Designing a minibinder for a bacterial transposase domain

The target is a transposase IS4-like domain-containing protein from bacteria.

Target sequence: MNYLKLNRFSHHLQVSFNRLNVICRSLYKLYAPDGLKHRKNVDQTKLPDSSILAMLIWQTEIGIESQRRFCKFFVGLSHSRFNRRARMLLPLIRCIRQGWNQEVKVGGELLIIDSFPIPVCQPVRNYHVKIFRGIADIGYKATKKIYYYGFKVHAIVSDDGYLLDYAVTKASVHDAKETVELMINAHPINHYLLGDEGYLGKDLAAKLKRMGYVLWTPYRKNMRGAKKHNDHQLMAIRRTIESDFSLLSYYNAENNRARSLVGFQQRLEIAILAYNMAYCLERFN

Starting minibinder: MPSALIFLVQLVLEGPDEDDPEFDALMDELFDDYEDFRRTGDEDDEEELRDDFRRRFDDFRRRR

Folding the sequences together gives this model.
């Protein structure tokens, strides 16, 4: 069994857990909020916060979905304690992601906006589930032609695959409704934003233009000038976000089994951080 | 070229797989220098900082 523990991470990211520990210790020193670092009883913990962070990242890289199984083989804490520690680190993970974003010099002028669903229960239970009442709802997953209960993640991603920022809404929220707020919060330097037909609209385009952004979406086939407007290169670039979302699923972004909002947020944030770190390591390797 | 932070992370990945307190101490020094650069440094100095990090890392590696 030690073969799987020893080699899995290094084959996937070409790093050992010891090197990941060094990275996470340094990121903790640089980015951890003072309230986290100096909390009551922090010196009585079995494992440092930086080691918990390293384990969270390592878990996403080696693909062990079960928190209970991961804790049994790789962590010296109970499943309950590990999950509690993971939730405590949410502010740290967010600070690291935000600091990492400032250091990544994303090239090009093009951003892509799209969304993906996060179902939180099996479809047969969509109308009977009790978790997340009042904050999740029913949406439609067009690619699978099914309804789901859960959330929608709206993301802006560079044309070479870096996830700049995201927002979570109820599953029923239309993509166009969240776009302006996401761009305000992300405040990217990129000037062009590509979206699918779901973002088509004069009001959205006008709002984004006043903010300094040019929105491009394909026209529907029956619209005047669609053939000329629907540039094949822009359509191909826009579609690359589907590959980025597919990669995010390997980090369990879509398979989020948390039962609390904070747990949900922590698992999503660690998945995005691991995805973005892997982007940088692959790009410069 | 990557930013100085990403460059340091890449240097950690080039380091030893086993526990090495001397390596850890080196990386602590380099990350401290990065933090000082971020607080007070001129952006034009970033290339020089990366070169210094590479030189100190390579010196460590030669002693191994």
């Amino acid at each position: 069994m030690n073969y799987l523990k020893l080699n899995r991470f290094s084959h996937h990211l070409q790093v050992s857990f010891n090197r990941l520990n060094v990275i996470c210790r340094s990121l903790y020193k640089l980015y951890a909020p003072d309230g986290l670092k100096h909390r009551k009883n922090v010196d009585q913990t079995k494992l440092p916060d930086s080691s918990i962070l390293a384990m969270l990242i390592w878990q996403t890289e080696i693909g062990i979905e079960s928190q209970r199984r991961f804790c049994k083989f790789f962590v010296g804490l109970s499943h309950s304690r590990f999950n509690r520690r993971a939730r405590m680190l949410l502010p740290l993970i967010r600070c690291i992601r935000q600091g990492w974003n400032q250091e990544v010099k994303v090239g090009g002028e093009l951003l892509i906006i799209d969304s993906f669903p996060i179902p939180v229960c099996q479809p047969v239970r969509n109308y009977h589930v009790k978790i997340f009442r009042g904050i999740a709802d029913i949406g439609y997953k067009a690619t699978k032609k099914i309804y789901y209960y859960g959330f929608k993640v709206h993301a802006i991603v560079s044309d070479d695959g870096y996830l700049l920022d995201y927002a979570v809404t109820k599953a029923s929220v239309h993509d166009a409704k969240e776009t302006v707020e996401l761009m305000i919060n992300a405040h990217p330097i990129n000037h062009y934003l590509l979206g699918d037909e779901g973002y088509l609209g004069k009001d959205l385009a006008a709002k984004l233009k006043r903010m300094g952004y040019v929105l491009w979406t394909p026209y529907r086939k029956n619209m005047r000038g669609a053939k000329k407007h629907n540039d094949h290169q822009l359509m191909a670039i826009r579609r690359t976000i589907e590959s980025d979302f597919s990669l995010l699923s390997y980090y369990n972004a879509e398979n989020n089994r948390a039962r609390s909002l904070v747990g949900f947020q922590q698992r999503l944030e660690i998945a995005i951080l691991a995805y973005n770190m892997a982007y940088c390591l692959e790009r410069f390797n | 070229m990557p930013s100085a932070l990403i460059f340091l992370v890449q240097l950690v990945l080039e380091g030893p797989d086993e526990d090495d307190p001397e390596f850890d101490a080196l990386m602590d020094e380099l990350f401290d220098d990065y933090e000082d650069f971020r607080r007070t440094g001129d952006e034009d100095d970033e290339e020089e900082l990366r070169d210094d990090f590479r030189r100190r890392f390579d010196d460590f590696r030669r002693r191994r």

Nothing here is measured in a lab: the structures are predicted, and each effect is judged by how a model rates the interface.

What happens with aspartate in place of the binder's Glu48? The substitution is predicted to be neutral. This position in the third helix has no lasting contact with the target in either form, so shortening the acid probably matters little. The starting design remains the current lead.

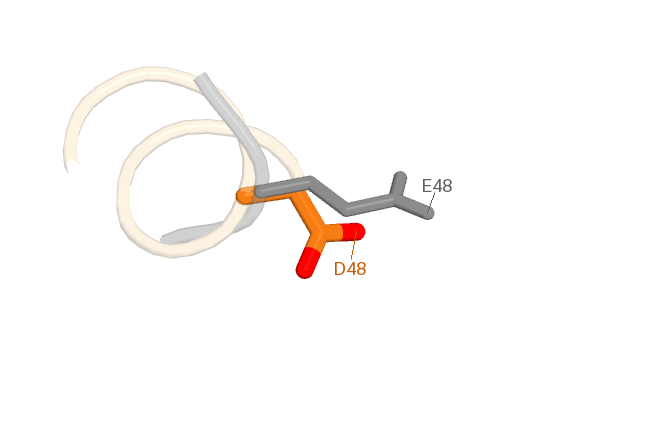
Aspartate in place of Glu48, with no target residue near enough to draw; close-ups show the old side chain in gray, the new in orange and target residues in blue. In every panel, a dashed line is a polar contact in that particular model; only those that persist from model to model count as bonds in the text.

What about tyrosine in place of Ser3, with histidine in place of Tyr34? The modelled interface deteriorates sharply, and the mutant is dropped. In the current lead, both Ser3, in the opening loop, and Tyr34, in the second helix, hydrogen-bond to the target's Glu103, and Tyr34 also rests against its Leu30. The mutant cannot be placed reliably, so its contacts are unknown. Bulk at position 3 or a smaller, more polar ring at 34 could be responsible.

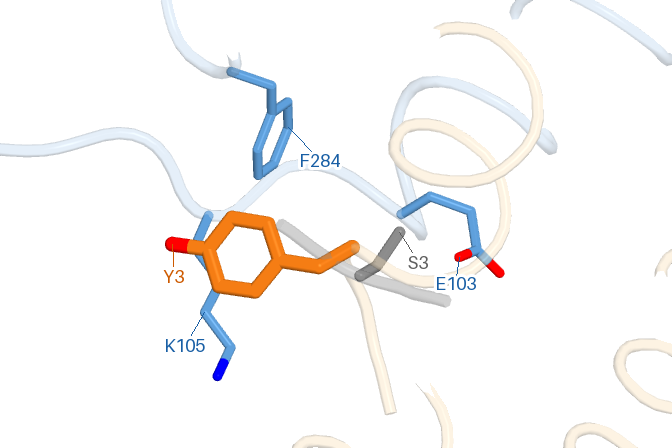
Tyrosine in place of Ser3, with the target's Glu103, Lys105 and Phe284.

How does the binder fare with isoleucine in place of Leu13 and glutamate in place of Asp17? It ranks about level, and neither substitution is kept. Ile13, in the first helix, retains leucine's packing against the target's Val15, Ile23 and Leu281, but loses a backbone hydrogen bond to its Arg19. The longer loop residue Glu17 gives up a salt bridge to that arginine and a backbone bond to the target's Asn18. A new salt bridge between the binder's Asp24 and the target's Arg25 may offset these losses.

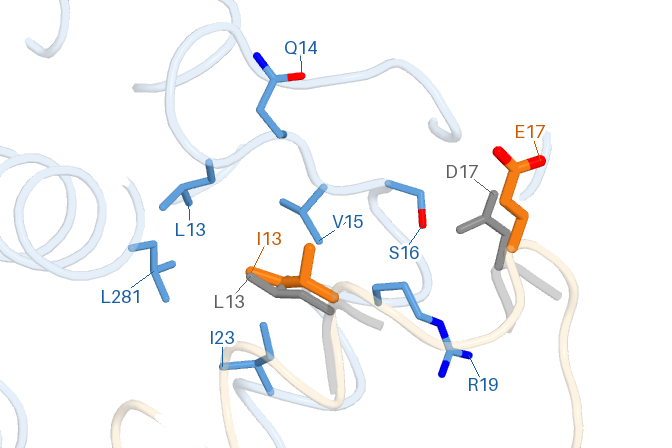
Isoleucine in place of Leu13 and glutamate in place of Asp17, with target residues including Val15, Ser16, Arg19, Ile23 and Leu281.

What does phenylalanine in place of Tyr34 do? The modelled interface improves, and this mutant becomes the current lead. Removing the hydroxyl costs the hydrogen bond to the target's Glu103, but the ring now lies against both that glutamate and Leu30. The binder's Arg38 also gains a salt bridge to Glu103. A plausible reading is that position 34 serves best as a nonpolar surface, leaving the acid to a charged partner.

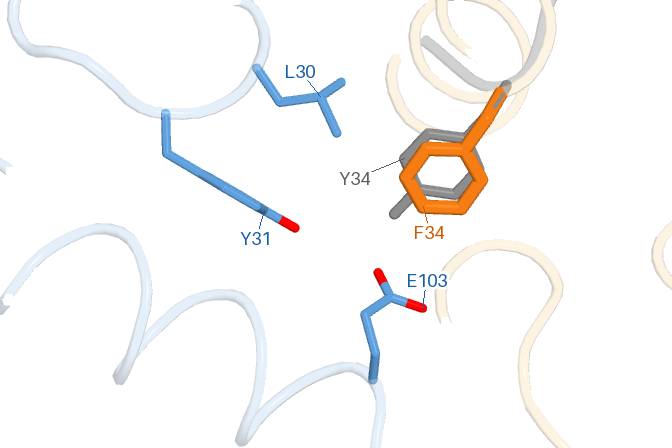
Phenylalanine in place of Tyr34, with the target's Leu30, Tyr31 and Glu103.

And proline in place of both Met1 and Asp19 in the binder? This mutant is more likely to bind, by the model, and both prolines are carried forward. Met1 has no regular partner, whereas Pro1 brushes the target's Lys105. Asp19 only grazes the target's Asn18, whereas Pro19 settles against it. Proline restricts the backbone and may steady these loops, though the gain cannot be assigned to either substitution alone.

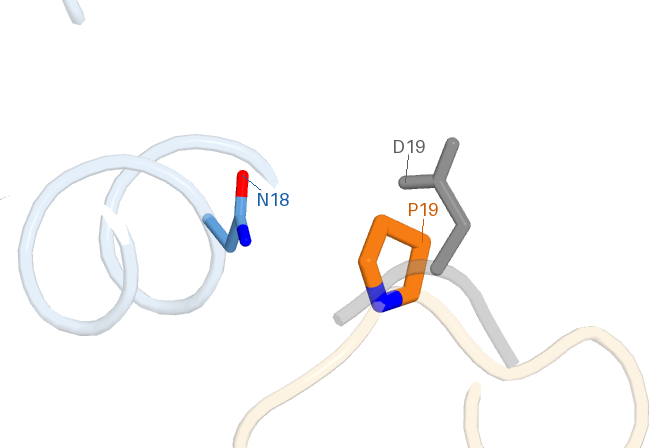
Proline in place of Asp19, with the target's Asn18.

Does asparagine in place of Asp17 make a difference? The ranking hardly moves, so aspartate stays. The salt bridge from this loop to the target's Arg19 becomes a hydrogen bond. An amide of similar size can still engage the arginine, which suggests that the charge itself is dispensable.

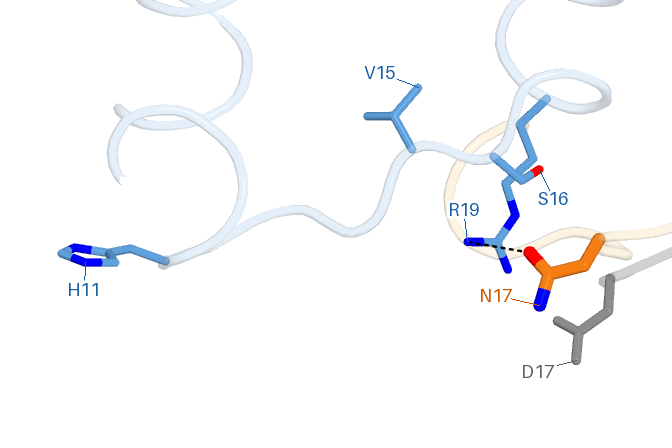
Asparagine in place of Asp17, with the target's His11, Val15, Ser16 and Arg19.

What comes of glutamate in place of Asp24? The predicted effect is neutral, and the current lead stands. Either acid reaches from the second helix to form a salt bridge with the target's Arg25. The long, flexible arginine can presumably accommodate both lengths.

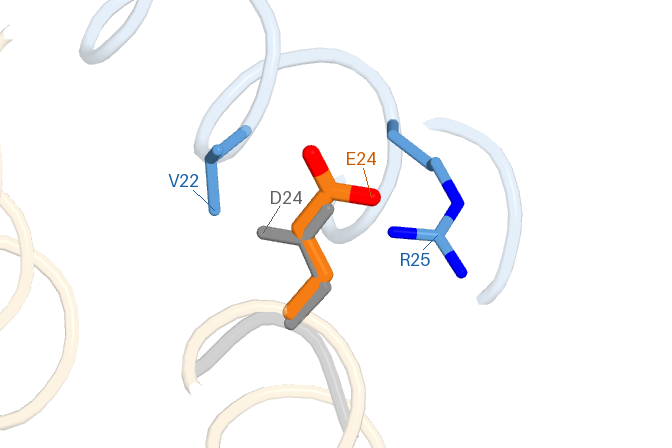
Glutamate in place of Asp24, with the target's Val22 and Arg25.

How do lysine in place of Pro2 and isoleucine in place of Val9 work out? The mutant is a much poorer predicted binder and is set aside. Locally, little seems lost. Lys2 still touches the target's Phe284 and adds a hydrogen bond to its backbone, while Ile9, in the first helix, meets the same target residues as valine: Ile23, Trp100 and Leu281. The binder's Gln10 even gains a bond to the backbone of Leu281.

However, the binder's Ser3 loses its bond to the backbone of the target's Glu103, Phe34 leaves that glutamate, and Ile6 leaves the target's Val104. A looser opening loop or an extra carbon in a snug patch might shift the helix, but the two are not tested separately.

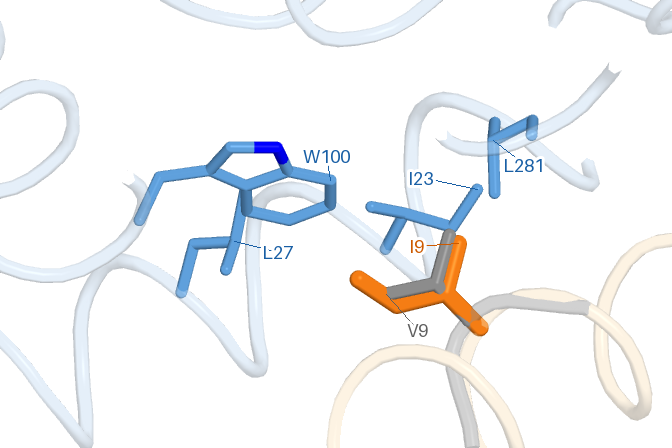
Isoleucine in place of Val9, with the target's Ile23, Leu27, Trp100 and Leu281.

What follows from methionine in place of Phe31 and lysine in place of Arg38? The mutant ranks much the same and is not adopted. Both second-helix positions keep their roles, with Met31 covering the target's Ser26 and Leu30 and Lys38 pairing with its Glu103. A few first-helix contacts rearrange. Preserving a hydrophobe at one position and a positive charge at the other appears sufficient.

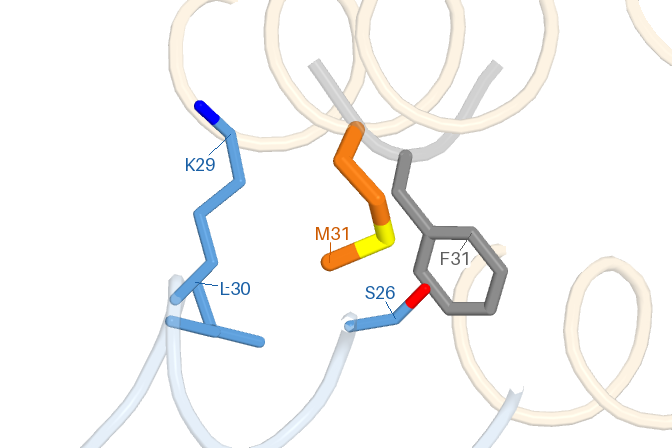
Methionine in place of Phe31, with the target's Ser26, Lys29 and Leu30.

What if there is proline in place of Ser3, valine in place of Phe31 and alanine in place of Glu35? The combination is predicted to be beneficial and becomes the current lead. Pro3 gives up serine's hydrogen bond to the backbone of the target's Glu103, but stays against that residue and also reaches Phe284. Val31 keeps the target's Ser26 and Leu30 and adds Lys29, while Ala35 has only slight contact with Leu30, where glutamate packed. The target's Lys105 switches its salt bridge from the binder's Glu46 to Glu43. Compact nonpolar side chains may fit these surfaces better, although no single substitution can take the credit.

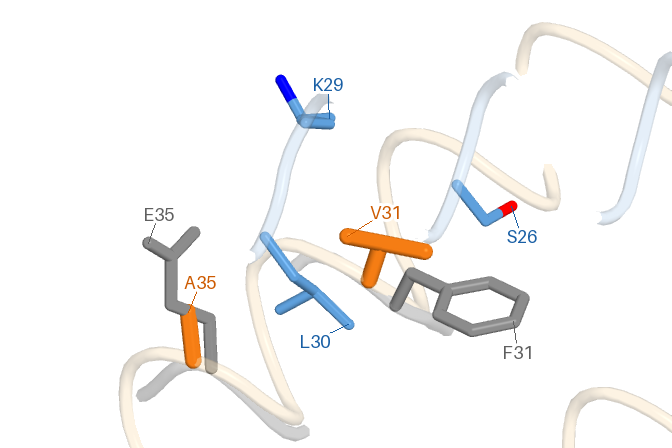
Valine in place of Phe31 and alanine in place of Glu35, with the target's Ser26, Lys29 and Leu30.

Where do glutamate in place of Pro3 and alanine in place of Pro16 leave the design? It ranks far worse, so both prolines stay. Glu3 lies along the target's Glu103, Val104 and Lys105 and no longer meets Phe284. Pro16 only skims the target's Arg19, whereas Ala16 gains a backbone hydrogen bond to its Asn18. Meanwhile the binder's Leu5 loses the target's Glu103, and Ile6 loses Trp100 and Cys280. That lost packing is a likely cause, perhaps brought on by placing one acid beside another or by loosening either loop.

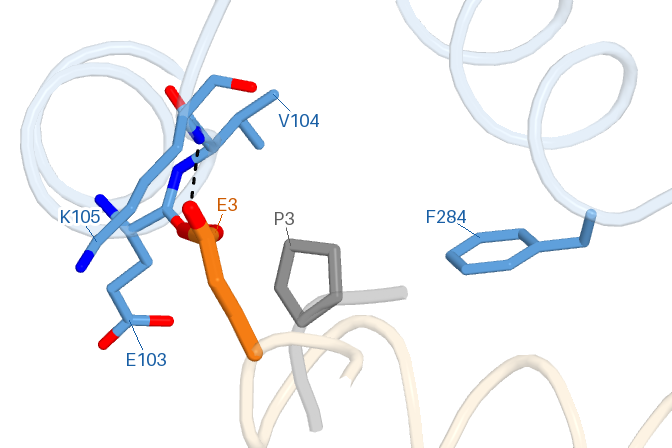
Glutamate in place of Pro3, with the target's Glu103, Val104, Lys105 and Phe284.

What is the effect of leucine in place of Gln10? Predicted binding is essentially unchanged, and glutamine is retained. This first-helix position trades a hydrogen bond to the backbone of the target's Phe284 for packing against Leu281, Phe284 and Asn285. The polar and nonpolar options seem to be worth about the same.

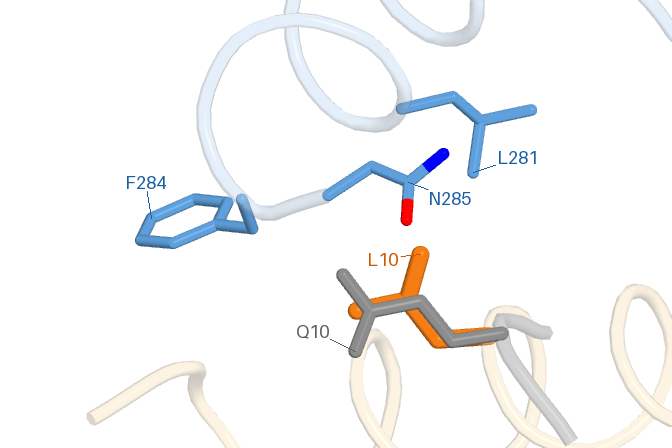
Leucine in place of Gln10, with the target's Leu281, Phe284 and Asn285.

What about tryptophan in place of Asp28, with aspartate in place of both Arg38 and Glu43? By the model, this mutant is much less likely to bind, and it is discarded. In the current lead, these three residues form salt bridges with the target's Arg25, Glu103 and Lys105, respectively. No dependable bound structure emerges for the mutant, so the explanation is inferred: tryptophan removes one ion pair, Asp38 would set like charges together, and the shorter Asp43 might not reach its partner.

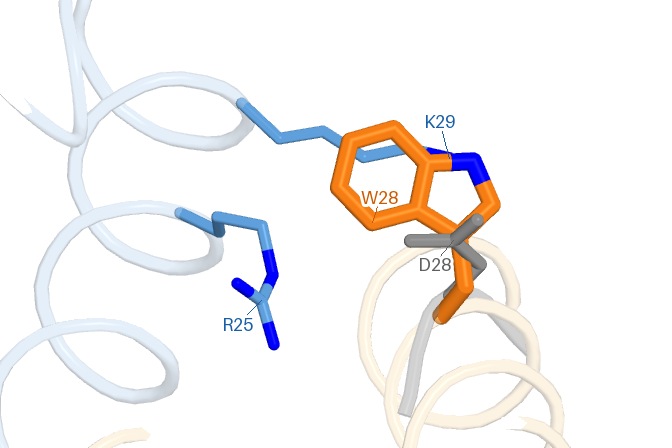
Tryptophan in place of Asp28, with the target's Arg25 and Lys29.

How does the binder respond to tyrosine in place of Val9, glutamate in place of Pro16 and arginine in place of Phe34? The modelled interface deteriorates greatly, and the current lead is kept. The model cannot settle on a bound position, so there are no new contacts to compare. Tyrosine may be too large for valine's space among the target's Ile23, Trp100 and Leu281, and arginine removes the nonpolar ring beside its Leu30. Pro16 has little target contact, but replacing it could alter the loop. Any of the three may contribute.

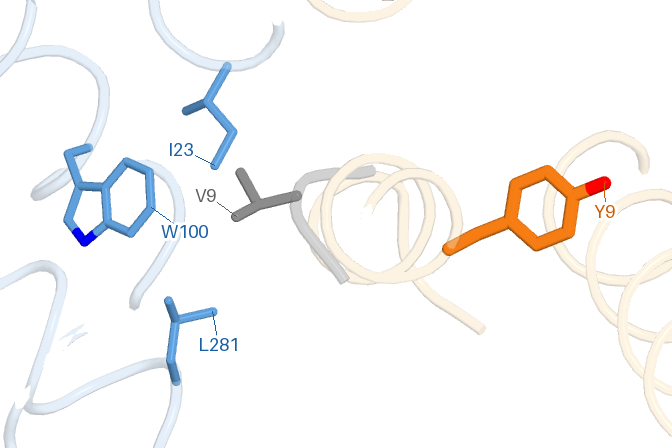
Tyrosine in place of Val9, laid onto the earlier design's pose, with the target's Ile23, Trp100 and Leu281.

Which design comes out best overall? It is the one carrying Pro1, Pro3, Pro19, Val31, Phe34 and Ala35. It ranks far better than the starting design, and its interface is predicted with confidence.

Final minibinder: PPPALIFLVQLVLEGPDEPDPEFDALMDELVDDFADFRRTGDEDDEEELRDDFRRRFDDFRRRR

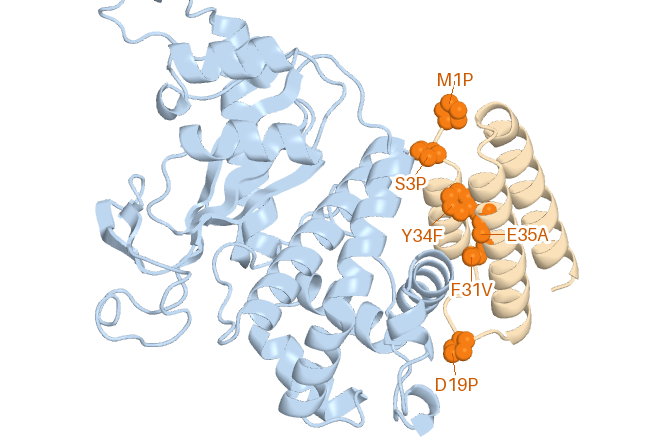
The final complex, with the target in pale blue, the binder in pale orange and side chains that differ from the start as orange spheres.

So what does this target want from a binder? The predictions favor a hydrophobic first helix, with the binder's Leu5, Ile6, Val9, Val12 and Leu13 covering a surface that includes the target's Val22, Ile23, Trp100, Cys280 and Leu281. Position 10 accepts glutamine or leucine. In the second helix, they favor nonpolar side chains over the target's Leu30, with no need for an aromatic ring at 31. Phenylalanine at 34 is the only gain traced to a single substitution. The best design also has prolines at 2 and 3 against the target's Phe284, and at 19 against its Asn18.

Around this core, the favored arrangement matches charges: the binder's Asp17, Asp28, Asp32 and Glu43 face the target's Arg19, Arg25, Lys29 and Lys105, respectively, though asparagine also serves at 17. Arginine or lysine at 38 meets the target's Glu103.

The predictions argue against enlarging Val9, putting a bulky or acidic residue at 3, placing histidine or arginine at 34, replacing Pro2 or Pro16, and disrupting the salt bridges at 28, 38 and 43. Each of these warnings comes from mutants with several substitutions, so none is established on its own.